Scientist: The target is an Actinomycetes protein annotated as polyketide cyclase / dehydrase and lipid transport.

Target sequence: MKPMVEVSGVVHAPPDEVVDRVYARFAGETGPYRPRVEVDRERRMVALQGGWWYRGEYTVDDHPAGTLVTHRVFNVARRARWSVPLANRLFIGFRAKVVAGFTALLDDLG

Starting binder sequence: EIKYFIEDKGLHVTISEEDVKIEEEYSAQLNEKEKRAFLRYILRAVNGENDDEEMDEEEREVVGRLRRGAEEIHNQ

Backbone model:
Amino acid sequence: MKPMVEVSGVVHAPPDEVVDRVYARFAGETGPYRPRVEVDRERRMVALQGGWWYRGEYTVDDHPAGTLVTHRVFNVARRARWSVPLANRLFIGFRAKVVAGFTALLDDLG
Amino acid sequence: EIKYFIEDKGLHVTISEEDVKIEEEYSAQLNEKEKRAFLRYILRAVNGENDDEEMDEEEREVVGRLRRGAEEIHNQ
């Protein structure tokens, strides 16, 4: 499955620390529309799963300057899958929010 | 795919070219009445409701047109 958006950047921290901090960042958020947060330490991955279409995955890889963090967002809708890009453009500003959110995450991590 | 680099943030970004085509071709075509009809359709999908059988006539026209356009772009 191809992601709708992929964004990556480097943080200056060890990979295992980065995985734990990404998980902690999202696991502490609450609310009726907050996605389910998953961690898979063997895959060095944290995933956020929404109820309709959203699946966001953060993966971590070694990098000479620390850790490469990659965020991929997938459209996993079972209903009205075709409508997701347009709805995101009209009502959400989705890509700008993904980039801004990822920038904020990396700033917090490193 | 469309790839770019955000220099002041140090980020590499890749986005779906098909999604961008759908966004740009169809977002500007909708008047406010049509946007509200499309939003009603979207909110039912968000809530897990049957979005095809409960559409009113206005919603069915707008959704039908947008769906056909989006599917054609993905099938090019």

Colleague: Every structure and binding outcome here comes from computation rather than measurement.

Scientist: The first step combines E23N and Y26S in the binder's first helix. What happens?

Colleague: Predicted affinity falls sharply. Binder E23 originally lies against target P85 and R89 and forms a salt bridge with R95, while binder Y26 covers target L86. The variant has no reliable placement. Losing the charge, the ring or both could be responsible.

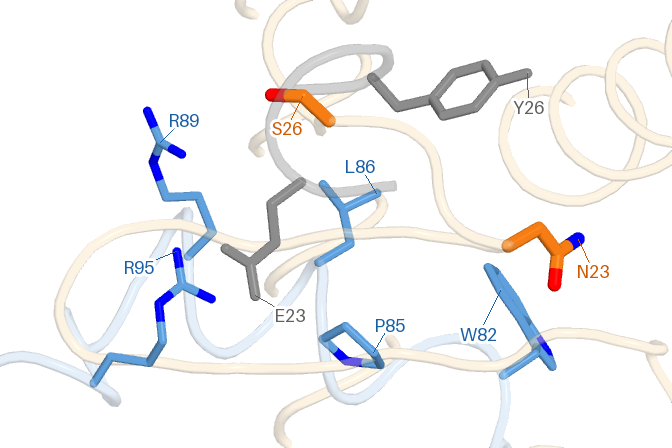
E23N and Y26S overlaid on the earlier pose near target P85, L86, R89 and R95, with old side chains gray, new ones orange and target residues blue. Here and below, any dashes link polar atoms that lie close in one sampled model; the text goes by what most predictions agree on, which may be fewer bonds.

Scientist: What about V13E, in the binder's second strand?

Colleague: It is a far poorer predicted binder than the start. Valine rests on target V7, whereas glutamate only grazes V5, E6, V7 and V99. Binder K9, L11 and L15's starting counterpart, I15, also lose target T103, V7 and V5, respectively. A charge probably suits this nonpolar patch badly.

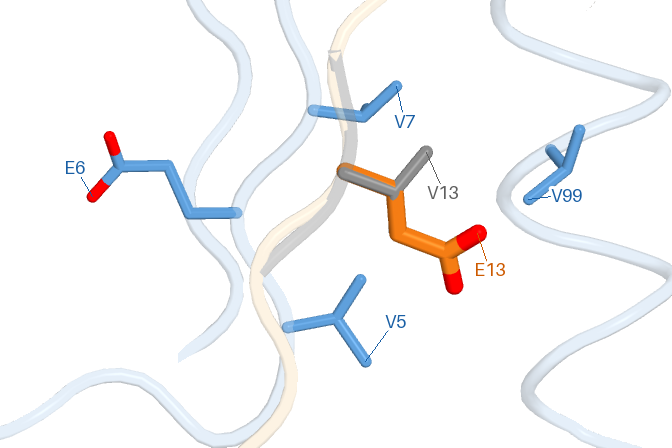
V13E beside target V5, E6, V7 and V99.

Scientist: And I15L, further along that strand?

Colleague: Predicted affinity rises, so this becomes the baseline. Both side chains lie against target V5 and R95, so the contacts don't explain the gain. Leucine branches further from the backbone and may simply fit the same space more comfortably.

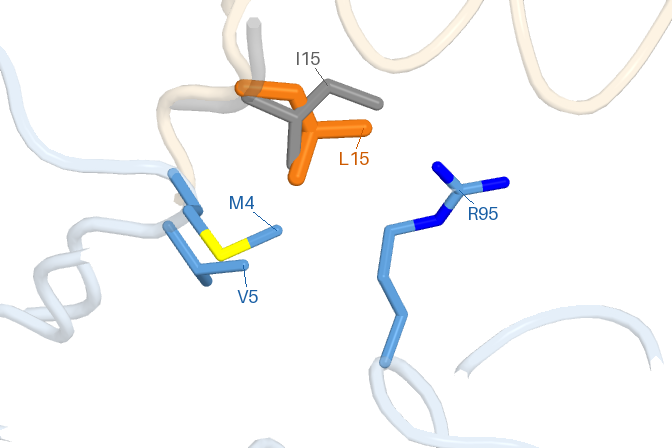
I15L with target M4, V5 and R95.

Scientist: With L15 kept, how does G10L fare at the beginning of the strand?

Colleague: Predicted affinity is much lower. Neither residue does more than brush target S8 and G9. Binder V13 gains target V99, but binder K9 loses target T103 and binder F38 loses target A87. Glycine may allow a backbone shape here that leucine strains.

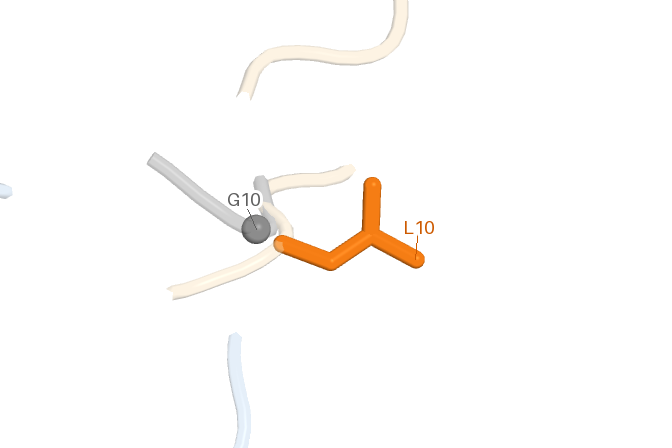
G10L, with no target residue near enough to show.

Scientist: What does S27D do in the first helix?

Colleague: It makes a much poorer predicted binder. Aspartate keeps serine's contact with target L90 and adds packing and a salt bridge with R89. Those contacts don't account for the drop, though holding a charge beside a leucine may cost more than the ion pair returns.

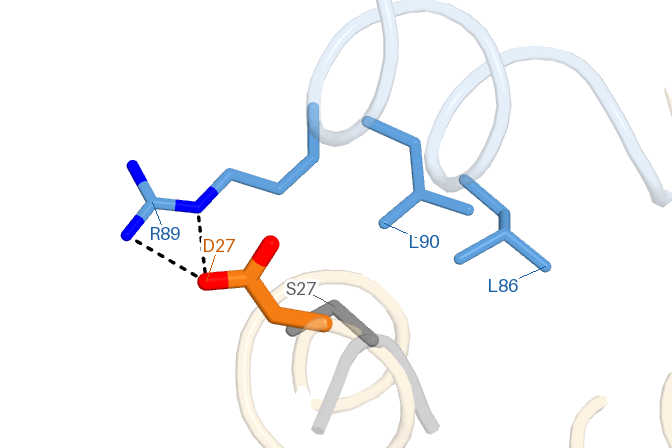
S27D next to target L86, R89 and L90.

Scientist: How about Y41V, in the binder's second helix?

Colleague: Predicted affinity falls a long way. Tyrosine spans target A80 and W82, but valine reaches only W82. Binder S27 also loses target L90, and new contacts elsewhere, including binder I42 with target F91, don't compensate. The ring's reach seems important.

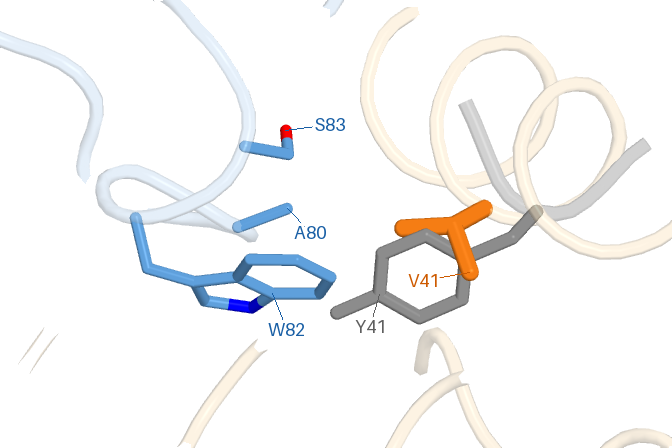
Y41V with target A80, W82 and S83.

Scientist: Back on the second strand, what comes of V13A?

Colleague: Predicted affinity is far lower than the baseline's. Alanine still touches target V7, as valine does, but offers less surface and is less inclined to form a strand. Together with V13E, this suggests a need for a branched, nonpolar side chain.

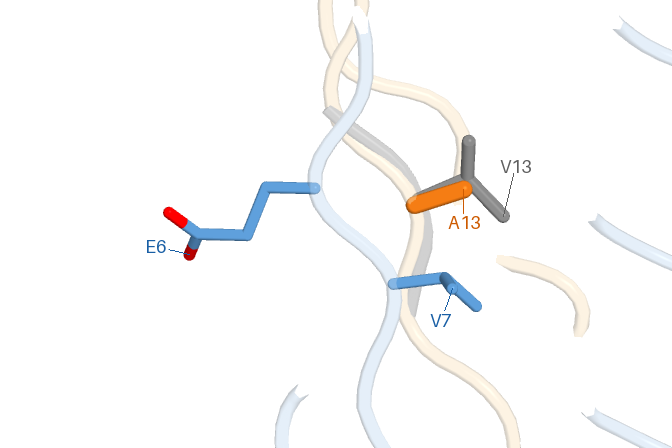
V13A beside target E6 and V7.

Scientist: The next step pairs I42L in the second helix with R67L in the third. What is the result?

Colleague: That is a far poorer predicted binder. Binder L42 retains isoleucine's contacts with target W52 and A87. Binder R67 lies against target W82, but L67 finds no lasting partner, and binder F38 and V63 lose W82 too. Uncovering that tryptophan is a plausible cause, although neither substitution is tested alone.

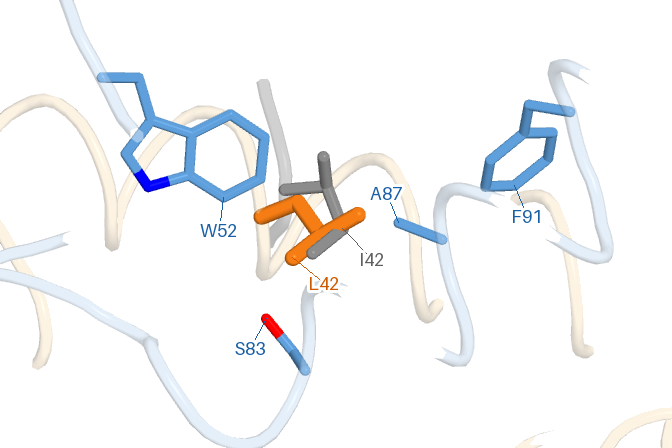
I42L among target W52, S83, A87 and F91.

Scientist: What about E23Q in the first helix?

Colleague: Predicted affinity is lower. Glutamine keeps the packing against target P85 and R89 and hydrogen bonds to the P85 backbone, but the salt bridge with R95 becomes a hydrogen bond. Target L86 trades binder Y26 for I22, and binder F38 loses target A87. Since glutamine is about the size of glutamate, the charge probably matters.

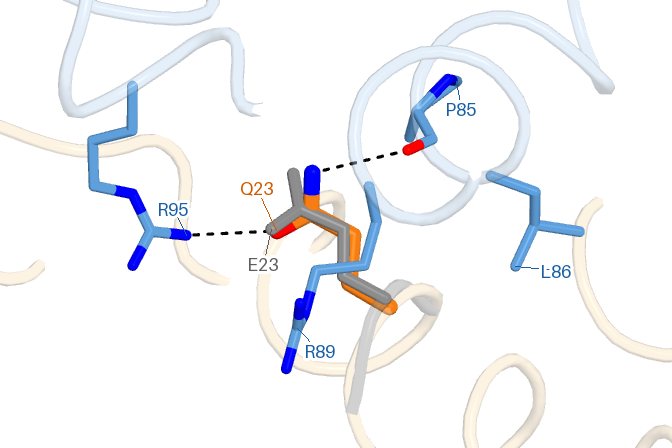
E23Q with target P85, L86, R89 and R95.

Scientist: And L11Y in the second strand, together with S16V in the loop after it?

Colleague: The pair gives a poorer predicted binder. Tyrosine keeps leucine's contacts with target V7 and F102 and adds G9, T103 and L106. Valine touches target K2 and M4, but serine's backbone hydrogen bond to M4 is gone, as is the contact of binder A70 with target W82. Frayed strand pairing may outweigh the extra packing, but the two effects can't be separated.

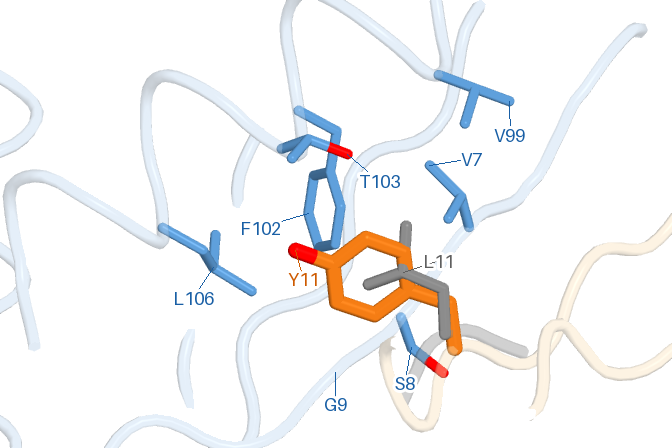
L11Y near target V7, G9, F102, T103 and L106.

Scientist: How do E18W and D19I fare, early in the first helix?

Colleague: Predicted affinity falls steeply. In the baseline, binder E18 just skims target K2 and binder D19 sits against target P85. The variant can't be placed with confidence, so its contacts are unknown. Replacing two acids with bulky nonpolar groups may disturb this end of the helix.

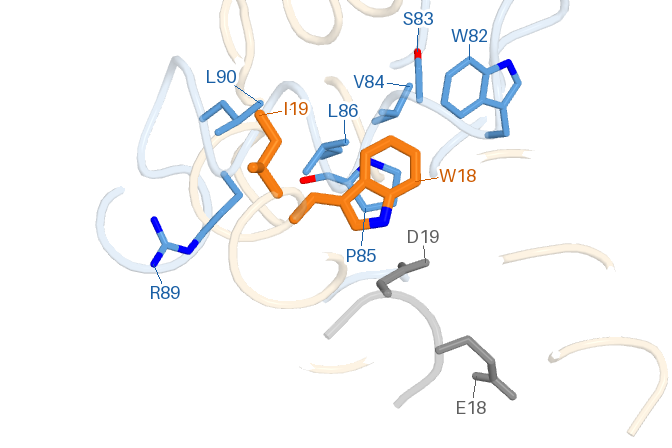
E18W and D19I superimposed on the earlier pose, with target residues including W82, P85 and R89.

Scientist: What happens with S27R, later in that helix?

Colleague: It is a much poorer predicted binder. Serine touches target L90, whereas arginine leaves the binding arrangement uncertain. Crowding or repulsion from target R89 is possible. With aspartate also unfavorable, a small neutral residue seems to suit this position.

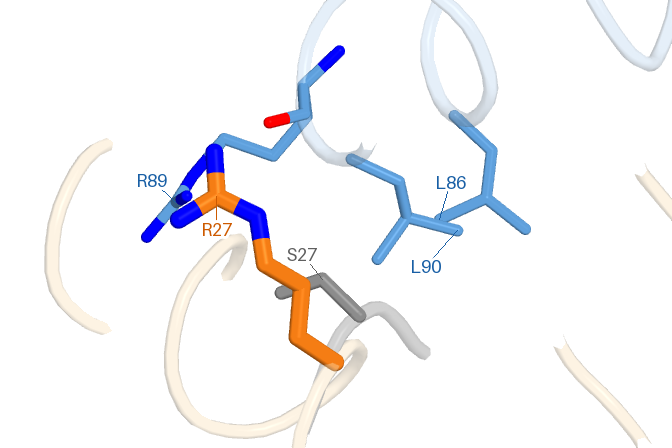
S27R overlaid on the earlier pose beside target L86, R89 and L90.

Scientist: And D19E, in the same helix?

Colleague: Predicted affinity falls. The longer acid keeps target P85 and also reaches M4. Binder I22 picks up target L86, while binder F38 loses target A87. These exchanges offer no clear explanation.

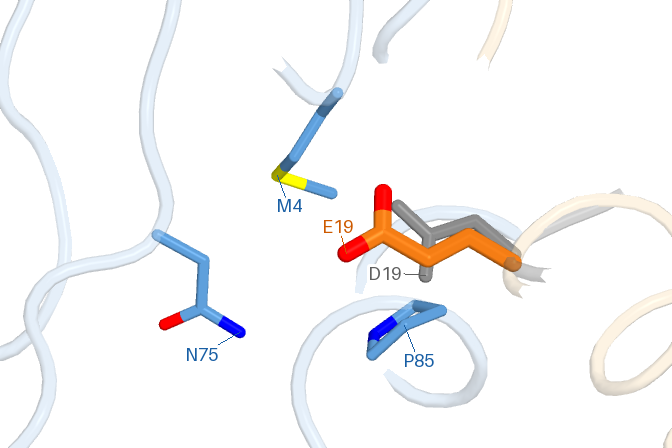
D19E with target M4, N75 and P85.

Scientist: What does F38I do in the second helix?

Colleague: Predicted affinity is far lower. Phenylalanine nestles among target W82, S83, L86, A87, L90 and F91, and with isoleucine no dependable complex emerges. A shorter, branched side chain probably cannot fill the space that the flat ring occupies.

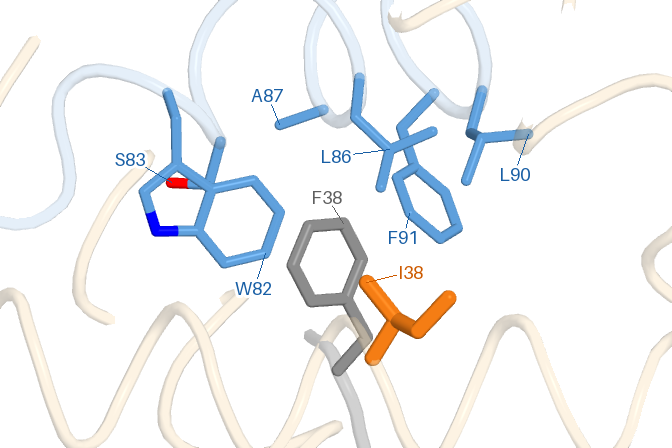
F38I amid target W82, S83, L86, A87, L90 and F91.

Scientist: How does E23Y, in the first helix, compare with the baseline?

Colleague: The variant is a far poorer predicted binder. Tyrosine cannot reproduce glutamate's salt bridge to target R95 and may be too bulky beside P85 and R89, though the placement is too uncertain to tell. Every replacement tried here removes the charge, and glutamine, the closest in shape, costs least.

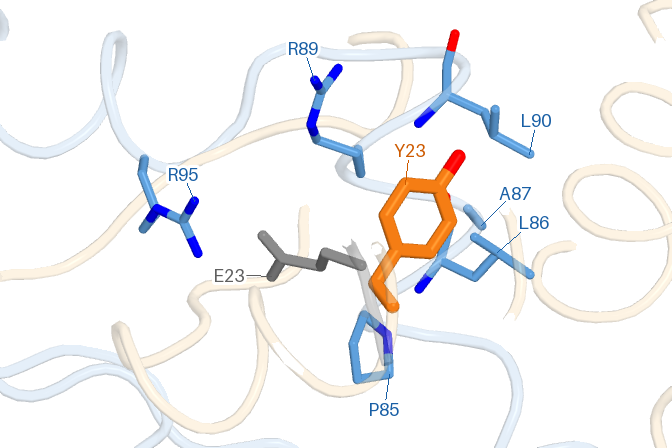
E23Y laid over the earlier pose near target P85, R89 and R95.

Scientist: What about A45I in the second helix?

Colleague: This is a better predicted binder, and I45 joins L15 in the baseline. Alanine touches target W52, while isoleucine also reaches A80. Elsewhere, binder I22 gains target L86 and binder F38 loses target A87. The larger nonpolar group plausibly fills spare room against these target loops.

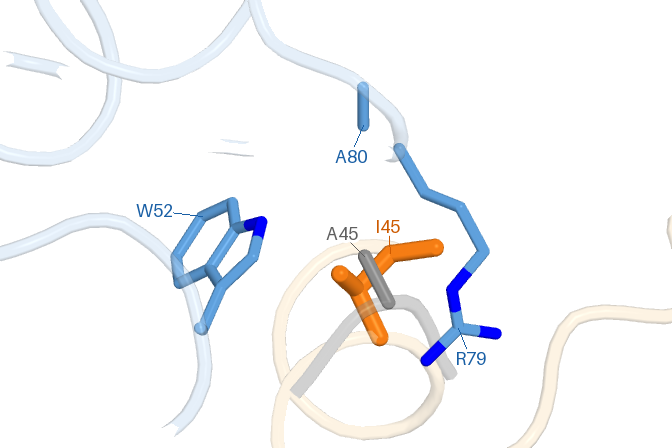
A45I beside target W52, R79 and A80.

Scientist: The next step combines Y26L in the first helix with D51P in a binder loop. How does it fare?

Colleague: Predicted affinity is higher, and both substitutions enter the baseline. Leucine keeps tyrosine's contact with target L86. Proline lightly brushes target R79, where aspartate has no stable contact. Binder F38 regains target A87, while binder I22 and I45 lose target L86 and A80, respectively. Leucine may fit more neatly, or proline may stiffen the loop, but neither can be credited alone.

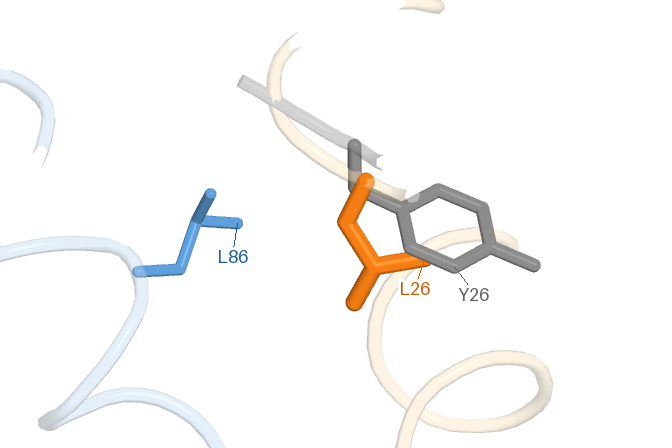
Y26L against target L86.

Scientist: And K9R, in the loop before the second strand, with A70I in the third helix?

Colleague: Predicted affinity falls greatly. Arginine keeps lysine's contact with target T103 and adds a salt bridge to D107, and isoleucine touches target W82 just as alanine does. The contacts leave the loss unexplained, although isoleucine might crowd the tryptophan.

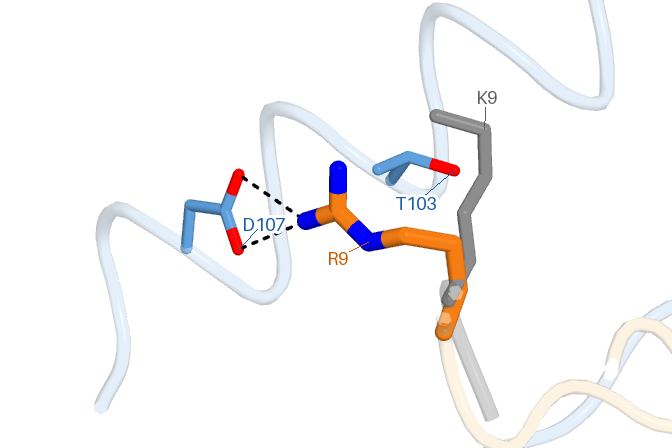
K9R with target T103 and D107.

Scientist: What comes of I22Y in the first helix?

Colleague: It is a much poorer predicted binder. Isoleucine rests on target P85, but tyrosine makes no consistent contact and the binder shifts. Binder S16 loses its backbone hydrogen bond to target M4, and binder D19 and Y41 lose target P85 and A80, respectively. The ring may not fit the original arrangement.

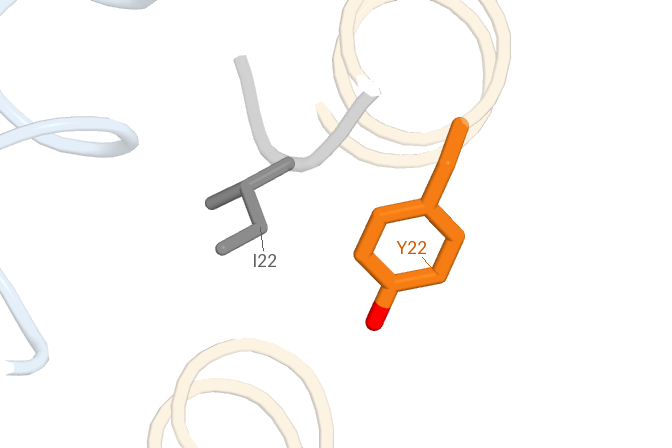
I22Y with the old binder overlaid on the new pose and no target residue near enough to show.

Scientist: Which design ranks highest overall?

Colleague: The one carrying I15L, Y26L, A45I and D51P. It is a far better predicted binder than the start, and its interface is modelled with confidence.

Its sequence is: EIKYFIEDKGLHVTLSEEDVKIEEELSAQLNEKEKRAFLRYILRIVNGENPDEEMDEEEREVVGRLRRGAEEIHNQ

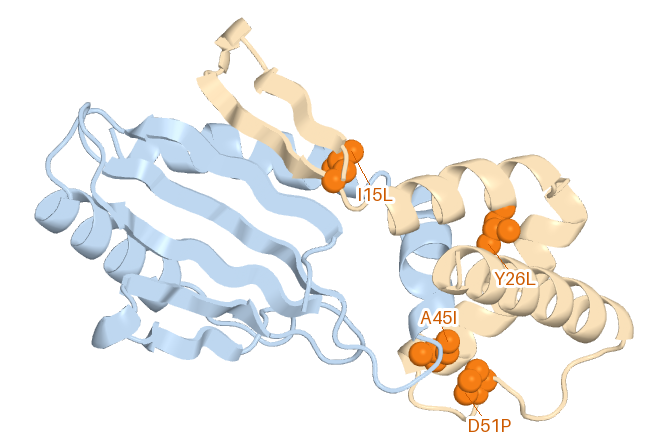
The whole final complex, with the target pale blue, the binder pale orange and side chains that differ from the start as orange spheres.

Scientist: So what does this target want from a binder?

Colleague: The predictions favor a paired strand alongside a largely nonpolar helical face. Binder H12, T14 and S16 make backbone hydrogen bonds to target S8, E6 and M4. Between them, branched nonpolar side chains do the packing: binder L11 on target V7 and F102, binder V13 on target V7, and binder L15 on target V5 and R95.

On the helices, they favor aromatic rings at binder 38, against the target stretch from W82 to F91, and at binder 41, against target A80 and W82. Aliphatic residues at binder 42, 45 and 46 cover target W52, while binder V63, L66, R67 and A70 gather around target W82. Binder I22 and L26 meet target P85 and L86, with L26 supported only in combination with P51. Glutamate is preferred at binder 23, opposite target R95.

They disfavor shrinking or charging binder V13, putting either charge at 27, replacing G10 with leucine, lengthening D19, placing tyrosine at 22 or 23, and removing the rings at 38 or 41. An added contact or salt bridge is not enough by itself, since several variants gain one and still have lower predicted affinity.